Designing a minibinder against ribosomal protein bS20

The target was small ribosomal subunit protein bS20 from Calditrichota: MAHHQSALKRIRTSEKKRQVNRQNKSKLHTLTKAVRIAESKEDGQNALNRIIPFLDKLASNNVIHKNKASNQKSRLTKHVNQLS

The starting design was a minibinder of 93 residues: SDELRALADKLRNFFRKFRRADPRAGAIMEPYVNAAIDSLRAGDLKAIRRDVRNIRRQLRKAKDVDKKLRKQFLVILFQIEELAEEIEDDAND

Co-folded model of the target and the binder:
């Protein structure tokens, strides 16, 4: 009876995917916060240098669409460019 | 939404503390904070983004504000921006 075993495997796989998504969301939140609360261009640039590779990784792994990654990089870069 | 109203309350409660701690900066910031509270309660995403941007601009000018108080302000503004983006992204799906 393969249907019951396949359903259990899909449930466990779905739970693992949800856990990884929470970890990615938490890291994205932390890295975004660091950019948004920076008050000097130096601190802002350091925070950008950390989040840009992570956004690229998420897009490369199809975790987020590459248009979403590009939009976020643009928003955060514009924010940092306005700092002194 | 209930989440936007909760952030409006959080911003209002924080700003009472901010005004007591720094009355001069508080007087300057108050009209901008009130605009953001109104936009949050109205759920007007475009107005929320404008009003948060205006608060950030004024906060950058207020260089003598206590560092811990300034950071608390920036964290609340970040929370507002994050929620507004989440709501906009959900509406486009």

The site was largely helical and rich in basic residues, including the target's Lys33, Arg36, Lys68 and Arg75, with Leu28 and Ile37 offering nonpolar surface and Glu39 lying in a loop. The binder met it with helices 3 and 4. All structures and binding outcomes here were computed, and none came from an experiment. Each mutant of the binder was compared with the reference, the best design up to that point.

1. Mutating arginine 49 to tyrosine, in helix 3, increased predicted affinity. Arg49 had placed a positive charge near the target's Arg75, whereas the neutral tyrosine only grazed that residue. The gain probably came from relieving repulsion. This mutant became the reference.

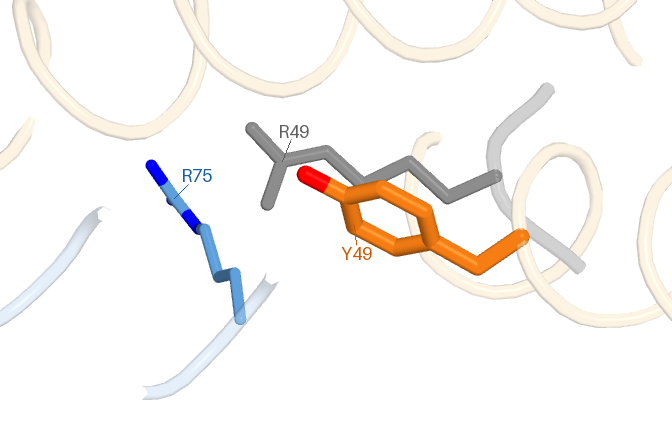
Arginine 49 to tyrosine beside the target's Arg75, with the old side chain in gray, the new one in orange and target residues in blue. Dashes in these pictures mark polar contacts in a single prediction; the text counts only contacts that most of the models share.

2. Changing aspartate 89 to tyrosine, in helix 4, sharply decreased predicted affinity. Asp89 had formed salt bridges with the target's Lys68 and Arg75 and a hydrogen bond to its Asn71. The mutant could not be placed reliably on the target, perhaps because a bulky, neutral ring suited this basic patch poorly.

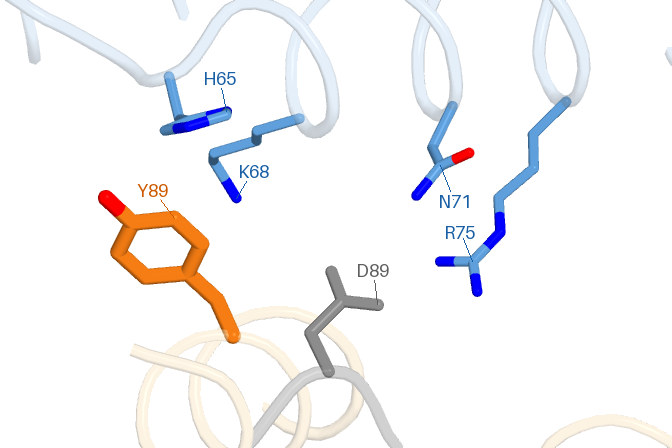
Aspartate 89 to tyrosine, with the target's His65, Lys68, Asn71 and Arg75.

3. Shortening glutamate 81 to aspartate, in helix 4, left predicted affinity about the same. Either acid lay against the target's Arg36 and formed a salt bridge with it, so length seemed to matter little here. The binder's Arg56 also came near the like charge of that arginine. The reference kept Glu81.

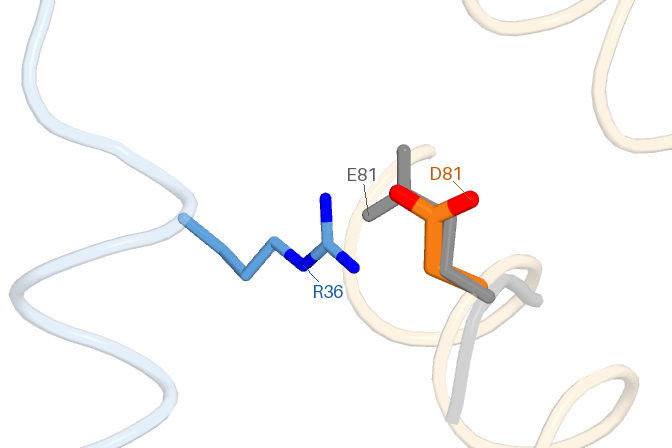
Glutamate 81 to aspartate, with the target's Arg36.

4. Together, arginine 70 to lysine and glutamate 85 to aspartate, both in helix 4, were expected to hurt binding. Lys70 preserved the salt bridge to the target's Glu39 but lost the arginine's packing against it. Asp85 retained the glutamate's contacts with the target's Arg36 and Arg75 and added a salt bridge to the latter. The lost packing was a plausible cause, but neither mutation was tested alone, and the pair was dropped.

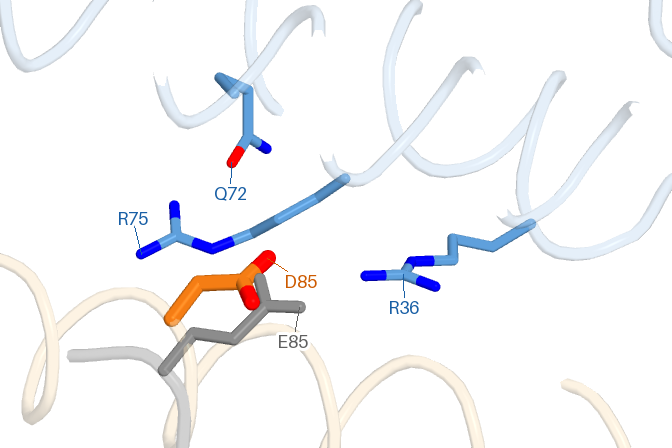
Glutamate 85 to aspartate, with the target's Arg36, Gln72 and Arg75.

5. With arginine 56 to lysine, in helix 3, predicted affinity decreased. Like the arginine, the lysine hydrogen-bonded to the backbone of the target's Arg36 and rested against its His79. The contacts did not explain the loss, and Arg56 stayed.

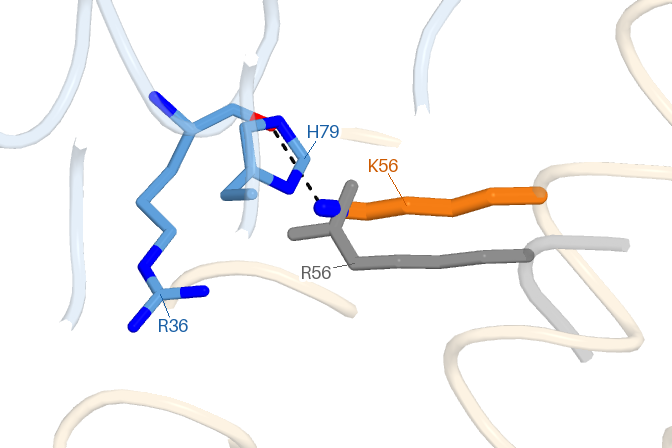
Arginine 56 to lysine, with the target's Arg36 and His79.

6. Mutating leucine 74 to phenylalanine, in helix 4, was expected to hurt binding badly. Both side chains sat against the target's Ile37 and Glu39, while the binder's Arg56 again approached the target's Arg36. These contacts hardly accounted for so large a loss, though the rigid ring may have fitted less well. Leu74 was retained.

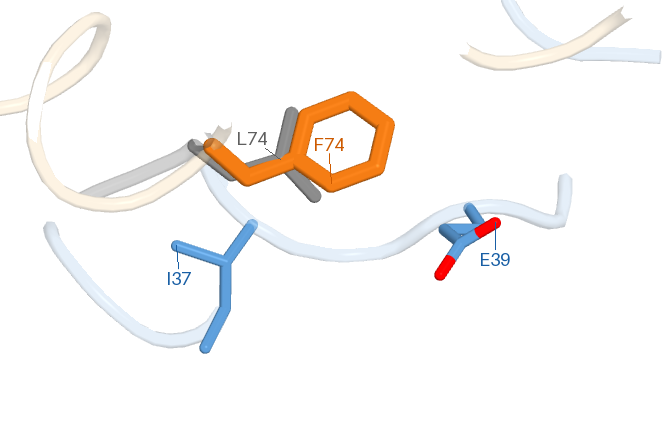
Leucine 74 to phenylalanine, with the target's Ile37 and Glu39.

7. Combining valine 75 to glutamine with aspartate 89 to glutamate, both in helix 4, greatly decreased predicted affinity. The binder's Val75 had only brushed the target's Lys33 and Ile37, while Asp89 had engaged the patch around the target's Lys68. No dependable binding arrangement emerged, and this mutant alone could not show which mutation was responsible. Both were discarded.

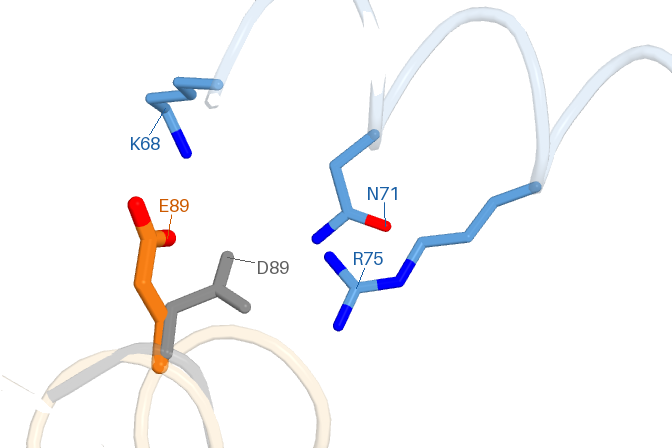
Aspartate 89 to glutamate, with the mutant laid onto the earlier design's pose beside the target's Lys68, Asn71 and Arg75.

8. Leucine 74 to alanine, paired with glutamate 81 to lysine, caused a steep decrease in predicted affinity. Alanine removed most of the side chain that had covered the target's Ile37, and lysine put a positive charge where an acid had paired with the target's Arg36. Either could explain why the model found no convincing placement. Neither was kept.

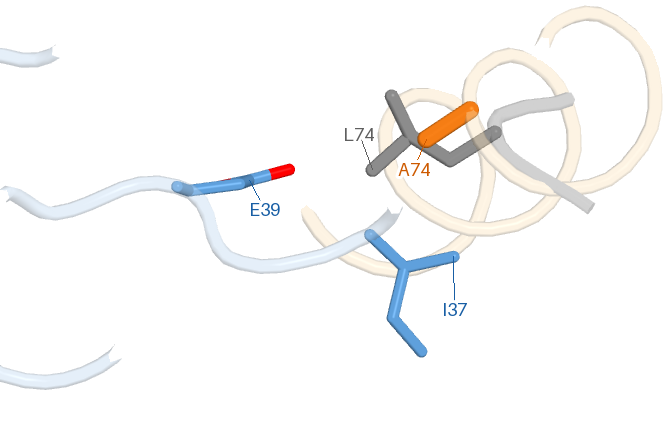
Leucine 74 to alanine, with the target's Ile37 and Glu39.

9. Predicted affinity decreased when leucine 74 to glutamine was combined with glutamate 82 to serine, also in helix 4. Gln74 kept the leucine's packing partners and added a hydrogen bond to the target's Glu39, but Ser82 lost the glutamate's hydrogen bond to the target's His29. The binder's Arg60 newly touched the target's Leu83. The added contacts apparently did not compensate, and the reference stood.

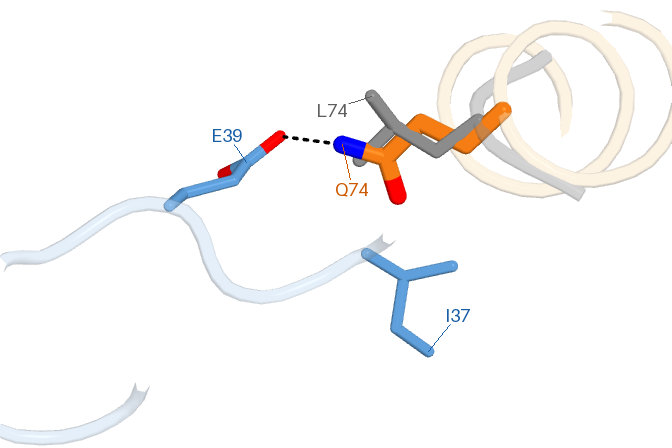
Leucine 74 to glutamine, with the target's Ile37 and Glu39.

10. Arginine 53 to phenylalanine, in helix 3, together with glutamate 85 to aspartate, was expected to help binding. Arg53 had made no lasting contact, whereas Phe53 settled against the target's Gln82. Asp85 again added a salt bridge to the target's Arg75. New packing and less positive charge facing a basic target may both have contributed, although the mutations were not separated. Both entered the reference.

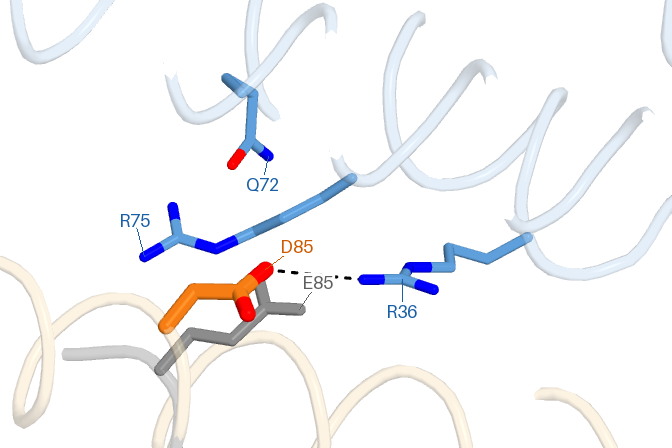
Glutamate 85 to aspartate, with the target's Arg36, Gln72 and Arg75.

11. On its own, aspartate 89 to glutamate strongly decreased predicted affinity. Asp89 had paired with the target's Arg75 in the reference, and the mutant had no reliable docked structure. Since the charge was unchanged, the position probably needed aspartate's short reach as well. This mutation might also have been enough to explain mutant 7, and Asp89 remained.

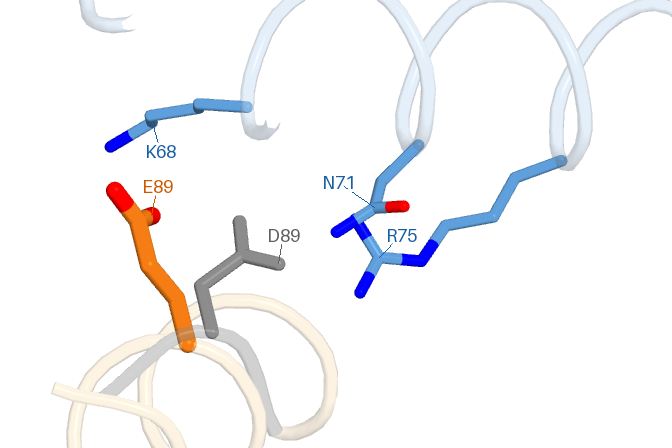
Aspartate 89 to glutamate, with the mutant laid onto the earlier design's pose beside the target's Lys68, Asn71 and Arg75.

12. Changing glutamate 82 to phenylalanine increased predicted affinity. In place of a hydrogen bond to the target's His29, the ring lay across the target's Leu28, His29 and Thr32. Elsewhere, the binder's Tyr49 gained packing and a hydrogen bond with the target's Arg75, while its Asp85 and Asp89 gave up some arginine contacts and its Arg56 neared the target's Arg36. Covering a partly nonpolar patch seemed to outweigh those costs, and Phe82 was carried forward.

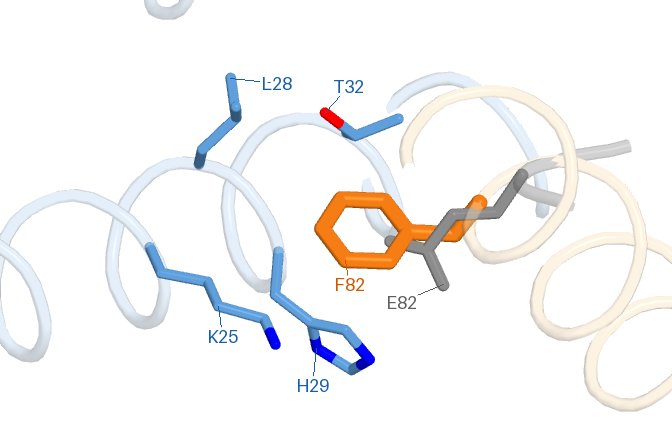
Glutamate 82 to phenylalanine, with the target's Lys25, Leu28, His29 and Thr32.

13. Arginine 70 to glutamine with phenylalanine 82 to leucine was expected to hurt binding severely. Gln70 lost the arginine's hold on the target's Glu39. The binder adopted a different pose, with Leu82 leaving the phenylalanine's patch for the target's Arg36 and Leu76. Either change might have dislodged helix 4, and the reference kept Arg70 and Phe82.

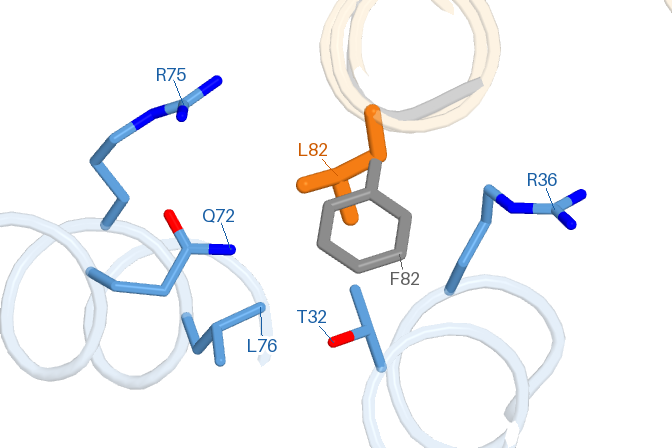
Phenylalanine 82 to leucine, with the old binder laid onto the new pose beside the target's Thr32, Arg36, Gln72, Arg75 and Leu76.

14. Phenylalanine 78 to tyrosine, in helix 4, made little difference to predicted affinity. The ring still lay against the target's Thr32, Lys33 and Arg36, and hydrogen bonds replaced its packing on the target's His29. The binder's Asp85 and Asp89 gained contacts while its Tyr49 lost those with the target's Arg75, so the changes may have cancelled. Phe78 stayed.

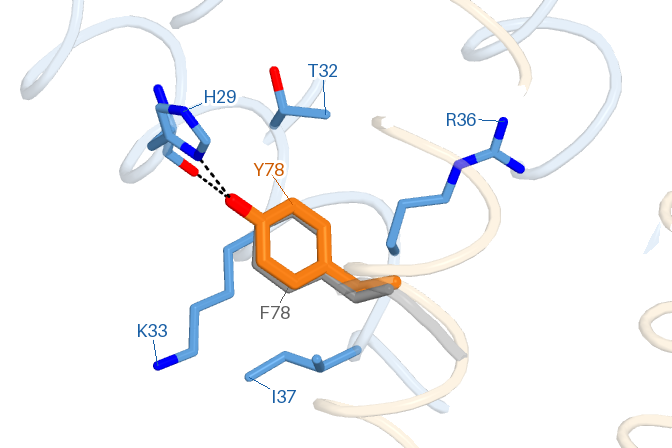
Phenylalanine 78 to tyrosine, with the target's His29, Thr32, Lys33, Arg36 and Ile37.

15. Mutating phenylalanine 82 to valine decreased predicted affinity. Valine made no persistent contact, presumably being too short to reach the patch around the target's Leu28. The pose shifted, bringing the binder's Phe53 onto the target's His79 and Leu83 but breaking the hydrogen bond from the binder's Tyr49 to the target's Arg75. The mutation was not kept.

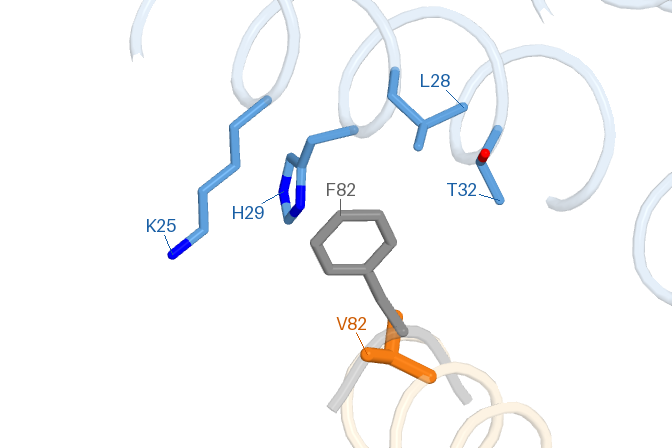
Phenylalanine 82 to valine, with the target's Lys25, Leu28, His29 and Thr32.

16. Leucine 74 to lysine brought a large decrease in predicted affinity. The leucine had packed against the target's Ile37 and Glu39, and the mutant could not be positioned with confidence, despite the chance of a salt bridge to that glutamate. Along with the earlier mutants at this position, this suggested a need for both leucine's shape and its nonpolar character. Leu74 remained.

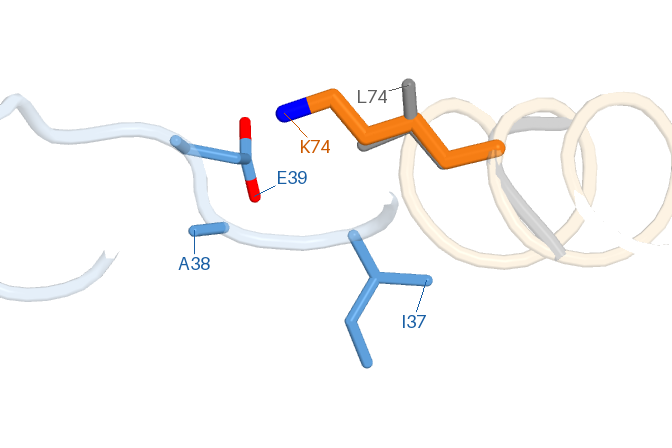
Leucine 74 to lysine, with the mutant laid onto the earlier design's pose beside the target's Ile37, Ala38 and Glu39.

The best design was mutant 12, which carried Tyr49, Phe53, Phe82 and Asp85 and had a confidently modelled interface and far higher predicted affinity than the start: SDELRALADKLRNFFRKFRRADPRAGAIMEPYVNAAIDSLRAGDLKAIYRDVFNIRRQLRKAKDVDKKLRKQFLVILFQIEFLADEIEDDAND

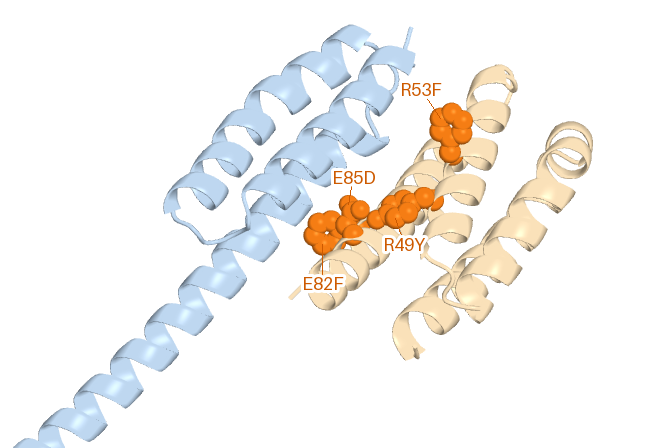
The final complex, with the target in pale blue, the binder in pale orange and side chains that differ from the start as orange spheres.

Against this target, the predictions favored a helix 4 with leucine at 74 against the target's Ile37, phenylalanine or tyrosine at 78, and a large ring at 82 over the target's Leu28, His29 and Thr32. They favored acids facing the target's basic residues: either length at binder position 81, aspartate specifically at 89 and, less certainly, aspartate at 85. On helix 3 they preferred tyrosine at 49 and arginine at 56. Phenylalanine at 53 and arginine at 70, the partner of the target's Glu39, were supported only by paired mutations. The features to avoid were positive charge beside the target's Arg75, a small side chain at binder position 82, and replacement of the binder's Leu74 or Asp89, even by a chemically similar residue.